Interviewer: This site poses a mixed chemical problem: an exposed strand edge that wants backbone partners, a greasy helix face beside it, and polar loops in between. The target is NACHT, LRR and PYD domains-containing protein 14-like, from Oreochromis aureus, possibly just one domain of it.
The target sequence: MRLLDVGYNKNLQDSGVKHLCGFLESPGCGLETLRLKDCGLSKISCDYLAAALKSNPSHLRDVDLWDNNLTYPDVKQLSDLQQSPDYRLETLGWG
The starting binder, a 71-residue minibinder: DDLEIIIRLRRDPDGSYSVVVVIFANNPEDVEKAEKIMEKLNKLIKKSGGKLTSELLKKLLEIIYEELRDD

A model of the two together, with the target as the first chain:
């Protein structure tokens, strides 16, 4: 699986993202694109995603967090990973 | 496997909400796997009453992971 889109699920929230992070940390996960637009997320989810990428940095390239009312301080950890050569994260959308 | 999986809420014409799953198989050899995954996910969604909760999402992801491992 290269792409998973669970966007527009306003009741998914941070607890749903925690379950996604368990999936992302799985050794066989080859996911490249994750879309979470308008899912009721907070900085907590950004921190979960950052931890998951640190645990399994090899595949995820695109993360869409638009329409979750996030600001730069919320996504800073993910933005730092995007700029690091140790990670594959190329696209990070938020706002 | 080169599958794209979309799980969303859709508002039906009668005003209720359904969980909708769409799977694209980018290669012909993945079509049977995509159909098997779709069948399993839809059965679980039907049993759950159609609302995408954190618990339902966990179960859907477990099915997807198991099927994509090629075990």
């Amino acid at each position: 699986m290269r792409l998973l889109d669970v966007g527009y699920n306003k009741n998914l929230q941070d607890s749903g993202v925690k379950h996604l992070c368990g999936f992302l940390e799985s050794p066989g996960c080859g996911l490249e694109t994750l879309r979470l637009k308008d899912c009721g997320l907070s900085k907590i989810s950004c921190d979960y995603l950052a931890a998951a990428l640190k645990s399994n940095p090899s595949h995820l390239r695109d993360v869409d967090l638009w329409d979750n009312n996030l600001t730069y301080p919320d996504v800073k950890q993910l933005s730092d990973l995007q700029q690091s050569p140790d990670y594959r994260l190329e696209t990070l959308g938020w706002g | 496997d080169d599958l794209e999986i979309i799980i969303r809420l859709r508002r039906d014409p009668d005003g209720s909400y359904s969980v909708v799953v769409v799977i694209f198989a980018n290669n012909p050899e993945d079509v049977e796997k995509a159909e098997k995954i779709m069948e399993k996910l839809n059965k679980l969604i039907k049993k759950s009453g159609g609302k995408l909760t954190s618990e339902l999402l966990k179960k859907l992801l477990e099915i997807i992971y198991e099927e994509l491992r090629d075990d």
How does the starting binder meet that surface?

Designer: In two ways. Its strand 1 runs along the target's strand, so the binder's L3, I5 and I7 pair backbone to backbone with the target's R2, L3 and D5. Its helix 2 lies over the target's helix, with L57, L61 and Y65 facing L12, G16, L20 and F23. Between them, the binder's R8 forms a salt bridge with the target's D5, and L52, in the loop before helix 2, sits against N9. One caution: the structures, and every verdict on whether a mutation helps or hurts binding, come from computation, not from measurement.

Interviewer: Start with E4→K, in strand 1. Does the E4→K variant outperform the starting parent at binding?

Designer: Yes, it is predicted to outperform, so K4 enters the parent. Oddly, position 4 itself changes little: E4 lies against the target's L3, and so does K4. The differences are elsewhere. The binder's D1 gains a hydrogen bond to the backbone of M1, its L3 now touches M1, and its I64 reaches F23. The mutation reverses a charge, which may matter, but the contacts don't show how.

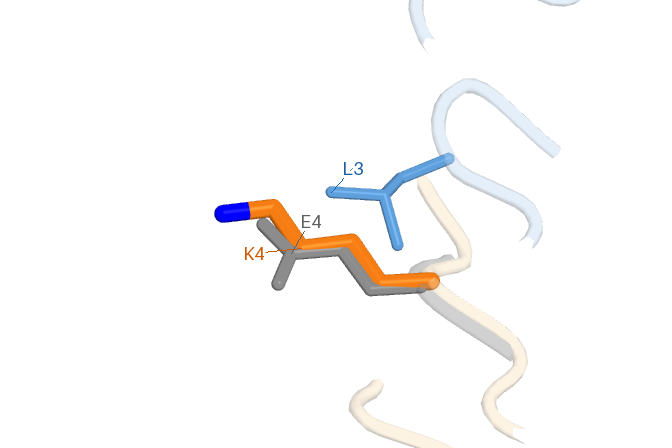
E4→K in close-up, with the old side chain in gray, the new one in orange and the target's L3 in blue. In every panel, a dashed line is a polar contact in that particular model; the description keeps to bonds found in a majority of the models.

Interviewer: Next, S54→L, at the start of helix 2. Rate it as positive, negative or null for affinity.

Designer: Negative, most likely, so the predictions leave the parent unchanged. In the parent, S54 hydrogen-bonds to the target's S15 and rests against it. L54 makes only glancing contact with N11, L12, S15 and G16. Its neighbors suffer too: L57 loses G16 and L20, and I64 loses F23. My inference is that leucine is too bulky for this spot.

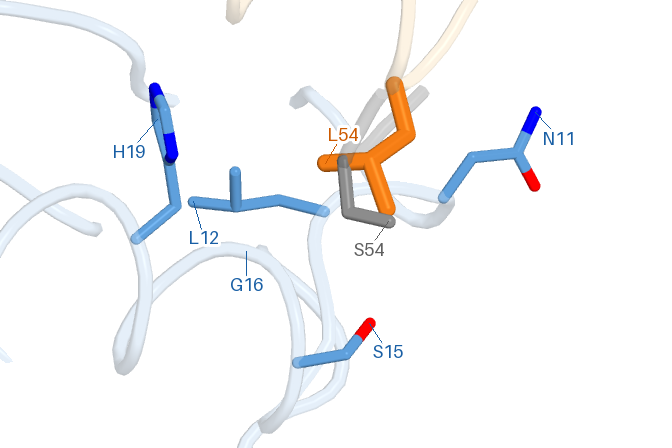
S54→L in close-up, with the target's N11, L12, S15, G16 and H19.

Interviewer: Now L61→N, further along helix 2. With it, is binding to the target tightened or loosened?

Designer: Loosened, by the look of the prediction, and the parent stays. L61 nestles among the target's H19, L20 and F23. N61 keeps F23 but loses the other two, touching M1 instead and hydrogen-bonding to the backbone of M1 and G28. The binder also settles in a different pose, so this is more than a local swap. A polar side chain probably makes a poor partner for L20 and F23.

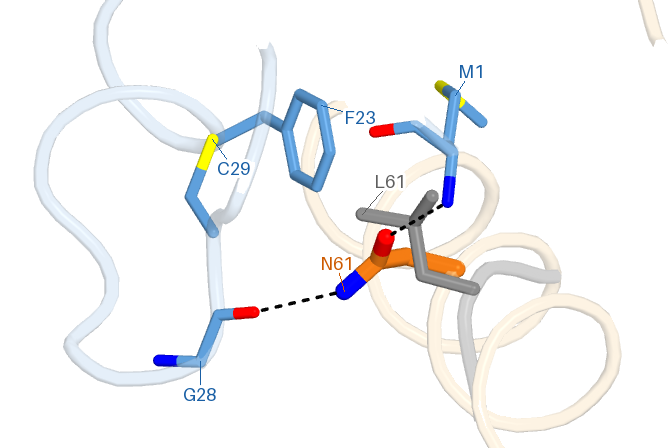
L61→N in close-up, the old binder laid onto the new pose, with the target's M1, F23, G28 and C29.

Interviewer: L52→V trims a side chain in the loop before helix 2. Does this candidate outperform the parent?

Designer: No, it is predicted to underperform, and it is dropped. L52 sits against the target's N9. V52 loses that contact, though its backbone now hydrogen-bonds to N11. Next door, S54 loses both its hydrogen bond to S15 and its contact there, and L57 comes away from G16. Those losses fit a weaker prediction, but they don't say which one matters.

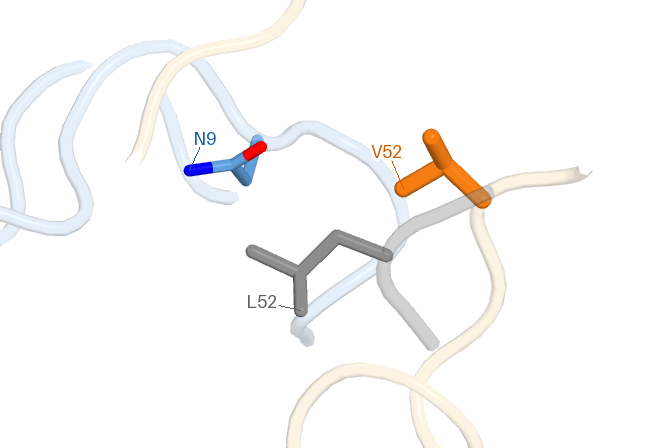
L52→V in close-up, with the target's N9.

Interviewer: L3→W puts a large aromatic in strand 1. Positive, negative or null?

Designer: Negative, most likely, as modelled, so L3 stays. The backbone pairing with the target's R2 survives, but L3's contact with M1 does not. D1 loses its hydrogen bond to M1, D2 its salt bridge with R2, and I64 its contact with F23. There are gains, with R8 hydrogen-bonding to the backbone of G7 and L61 touching L4, but they don't appear to compensate. Tryptophan's size is the likely problem.

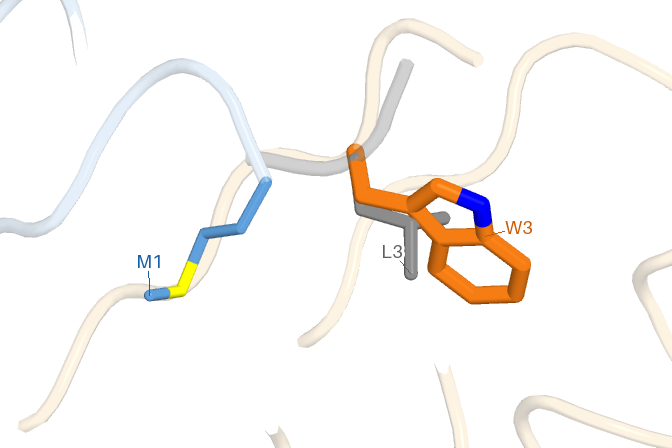
L3→W in close-up, with the target's M1.

Interviewer: Back to position 54, this time S54→Q, which is polar but longer than serine. Tightened or loosened?

Designer: Loosened, and by a wide margin, according to the predictions. The parent keeps S54 and its hydrogen bond to the target's S15. With Q54, the model can't settle on a reliable placement for the binder, so there are no new contacts to interpret. Q54 is polar, so polarity alone isn't enough here; its extra length is a plausible culprit, in line with L54.

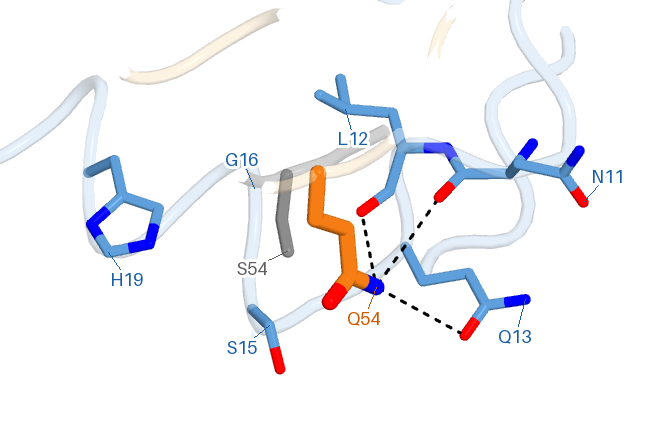
S54→Q in close-up, with the target's N11, L12, Q13, S15, G16 and H19.

Interviewer: And L61→P, in the body of helix 2? Does it outperform the parent?

Designer: No, it is predicted to underperform badly, and L61 is retained. Here too the computed binding pose can't be trusted, so what replaces L61's contacts with H19, L20 and F23 is unknown. Proline tends to disrupt a helix when placed within it, and that is the likeliest reason.

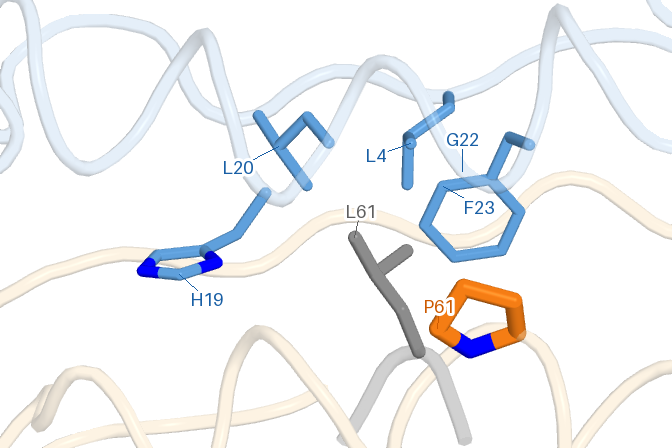
L61→P in close-up, with the target's L4, H19, L20, G22 and F23.

Interviewer: L52→Q returns to the loop, swapping a greasy side chain for a polar one. How do you rate it?

Designer: Null, most likely: the prediction is about level with the parent, which stays as it is. Q52 trades L52's contact with the target's N9 for a hydrogen bond and contact with N11. Around it, the binder's L3 gains backbone pairing with the target's L3, L57 touches N9, and K58 hydrogen-bonds to S15. Against that, L9 loses its backbone hydrogen bond to N9, and S54 loses S15 altogether. An amide can plausibly pair with the polar asparagine, so gains and losses may roughly cancel.

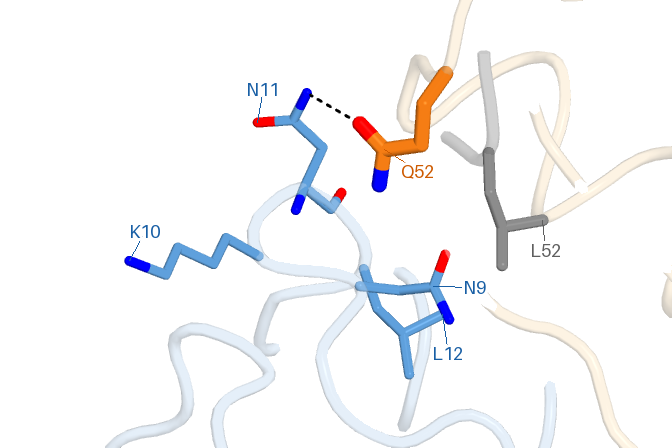
L52→Q in close-up, with the target's N9, K10, N11 and L12.

Interviewer: S54→P puts a proline at the start of helix 2. Is binding tightened or loosened?

Designer: Tightened, by the look of the prediction, and P54 joins K4 in the parent. The hydrogen bond between S54 and the target's S15 goes, but P54 rests against both S15 and G16. L52 also gains V6 and L12, while L9 gives up its backbone hydrogen bond to N9. Proline is compact, and it is well tolerated in a helix's first turn, unlike deeper in. That would explain why it suits position 54 where leucine and glutamine don't.

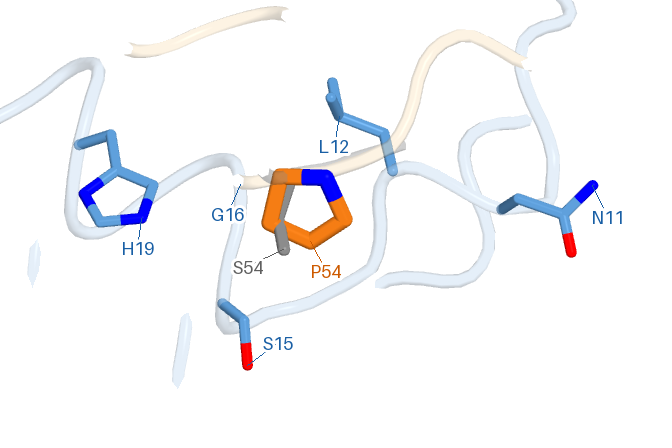
S54→P in close-up, with the target's N11, L12, S15, G16 and H19.

Interviewer: Y65→K, late in helix 2, exchanges an aromatic for a positive charge. Does it outperform this new parent?

Designer: No, it is predicted to underperform, so Y65 stays. The contact list hardly hints at it: Y65 touches the target's F23 and S26, and so does K65. L9 even regains its backbone hydrogen bond to N9. What is lost is the aromatic ring beside F23, and a charged lysine is probably a poorer companion for that greasy side chain.

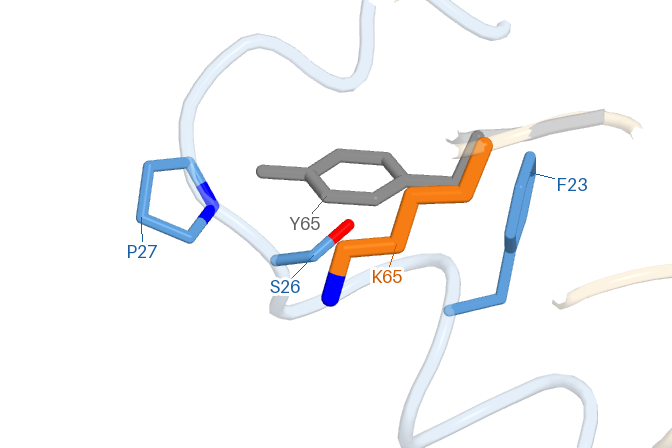
Y65→K in close-up, with the target's F23, S26 and P27.

Interviewer: L9→P, at the end of strand 1. Positive, negative or null?

Designer: Positive, most likely, on the computed ranking, and the parent now carries K4, P54 and P9. L9 had only a marginal contact with the target's N9. P9 lies against Y8 instead, and D1 gains backbone pairing with M1. Proline's flat, rigid ring often sits well against an aromatic such as tyrosine, which may be the reason.

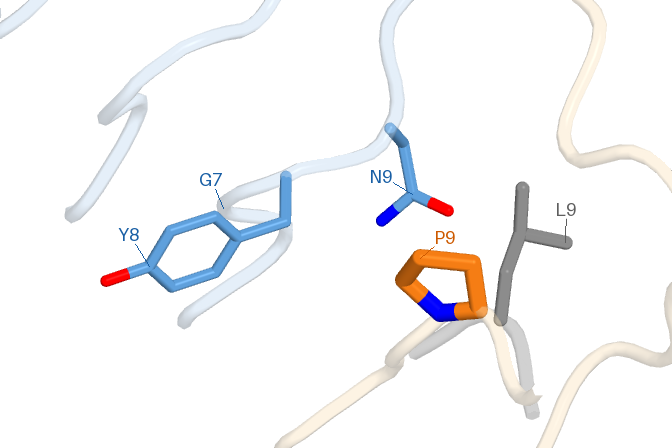
L9→P in close-up, with the target's G7, Y8 and N9.

Interviewer: Then P9→M, a flexible, greasy side chain at the same place. Tightened or loosened?

Designer: Loosened, as predicted, so P9 stays. M9 loses the contact with the target's Y8, though its backbone hydrogen-bonds to N9. D1 loses its pairing with M1, and L52 lets go of V6 and L12. Methionine is greasy too, so greasiness alone doesn't seem to be what this position needs; the rigid ring beside Y8 may be.

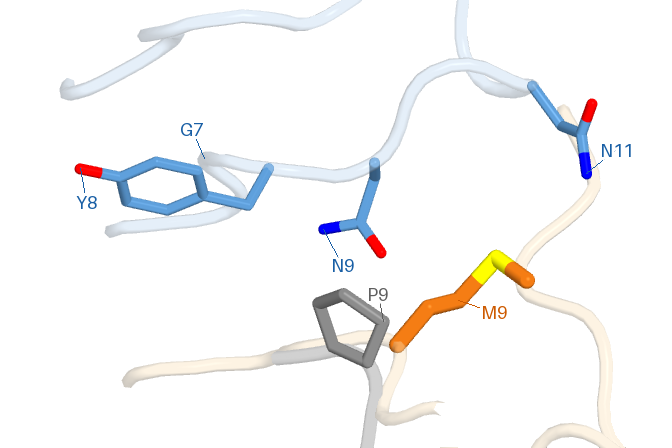
P9→M in close-up, with the target's G7, Y8, N9 and N11.

Interviewer: D2→G strips away a charged side chain near the binder's start. Does it outperform the parent?

Designer: No, they are predicted to perform alike, and D2 is kept. D2 forms a salt bridge with the target's R2 and lies against it; G2 merely grazes R2. Salt bridges at a water-exposed edge often add little, because both charges give up water to form them. That may be the case here.

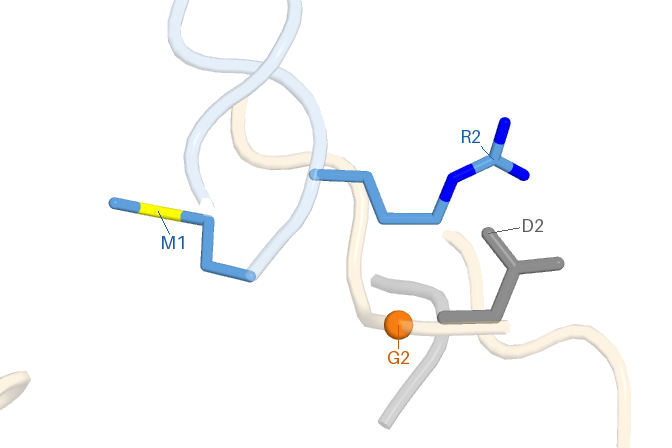
D2→G in close-up, with the target's M1 and R2.

Interviewer: L52→S makes the loop residue small and polar. Your rating?

Designer: Null, most likely, from the predictions, and L52 stays in the parent. L52 touches the target's V6, N9 and L12. S52 gives those up and hydrogen-bonds to N11 through both backbone and side chain. P54 shifts from S15 and G16 to N11, L57 picks up N9, E62 hydrogen-bonds to H19, and D1 loses its pairing with M1. As with Q52, polar contact with N11 seems able to stand in for greasy contact.

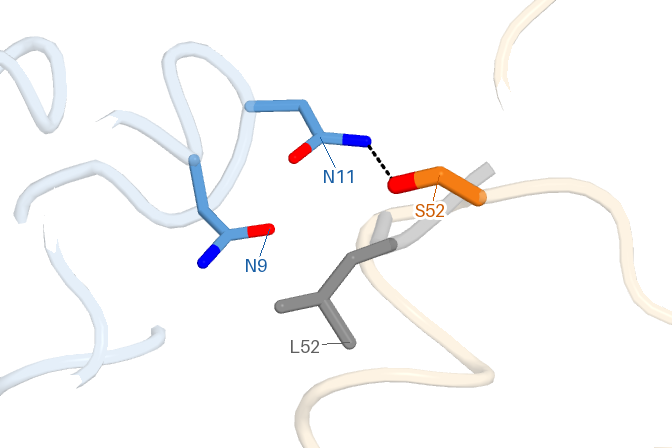
L52→S in close-up, the old binder laid onto the new pose, with the target's N9 and N11.

Interviewer: R8→Q, in strand 1, removes a positive charge. Tightened or loosened?

Designer: Seemingly neither, in the predictions, so R8 remains. The salt bridge between R8 and the target's D5 becomes a hydrogen bond from Q8 to the same residue, and the contact with Y8 is preserved. The likely reading is that a neutral polar side chain can serve D5 about as well.

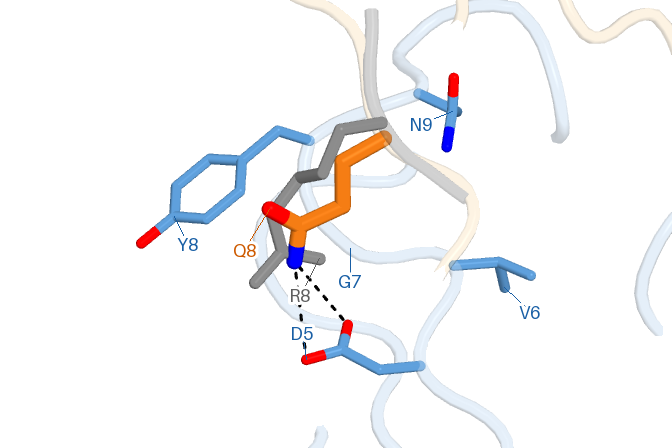
R8→Q in close-up, with the target's D5, V6, G7, Y8 and N9.

Interviewer: And L52→I, a change of shape with little change in greasiness. Does it outperform the parent?

Designer: No, the two are predicted to perform alike, and L52 stays. I52 keeps the target's N9 but loses V6 and L12. R8 gains contact with D5, while I7 loses V6. The contacts don't clearly explain why the loss costs so little.

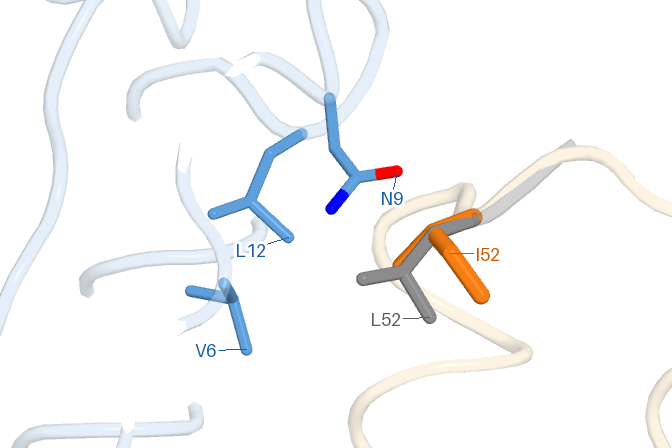
L52→I in close-up, with the target's V6, N9 and L12.

Interviewer: So where does the parent end up?

Designer: With E4→K, S54→P and L9→P together, predicted to bind far better than the starting binder, in a pose the model holds with confidence. Whether it truly binds is unknown.
The final sequence: DDLKIIIRPRRDPDGSYSVVVVIFANNPEDVEKAEKIMEKLNKLIKKSGGKLTPELLKKLLEIIYEELRDD

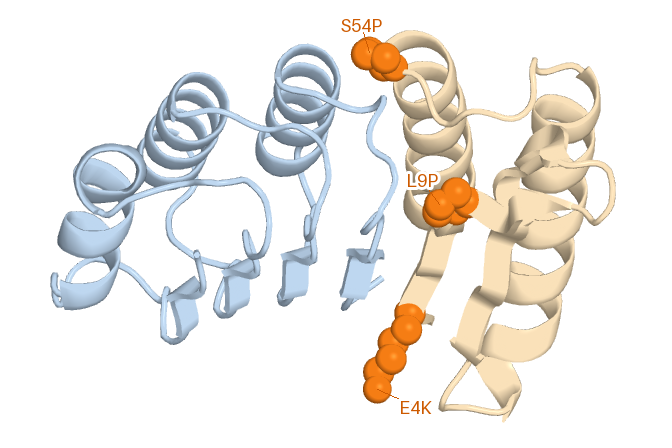
The whole final complex, with the target in pale blue, the binder in pale orange, and the side chains that differ from the start as orange spheres.

Interviewer: What, then, does this target want from a binder?

Designer: The predictions favor a strand that pairs with the target's R2, L3 and D5, plus a helix that covers L12, G16, L20 and F23. On the strand, keep leucine at position 3, since tryptophan is too much there, and prefer lysine to glutamate at 4, though the reason is unclear. At 9, proline against Y8 is favored over leucine or methionine. At 8, arginine or glutamine will do, as both reach D5. The salt bridge from D2 to R2 looks dispensable.

On the helix, position 54 wants something compact: proline best, serine next, with leucine and especially glutamine to be avoided. Position 61 wants leucine for L20 and F23, not a polar residue, and certainly not a proline in mid-helix. Position 65 favors tyrosine over lysine beside F23. L57, I64 and L68 also supply greasy contacts, but no mutation tests them here.

The loop at 52 is forgiving: leucine, isoleucine, serine and glutamine come out about level. Valine did worse, but in an earlier parent, so that warning is weaker. The broad lesson is to match the greasy helix face with greasy side chains, keep the tight spot by S15 and G16 uncrowded, and use proline only where the backbone can accept it.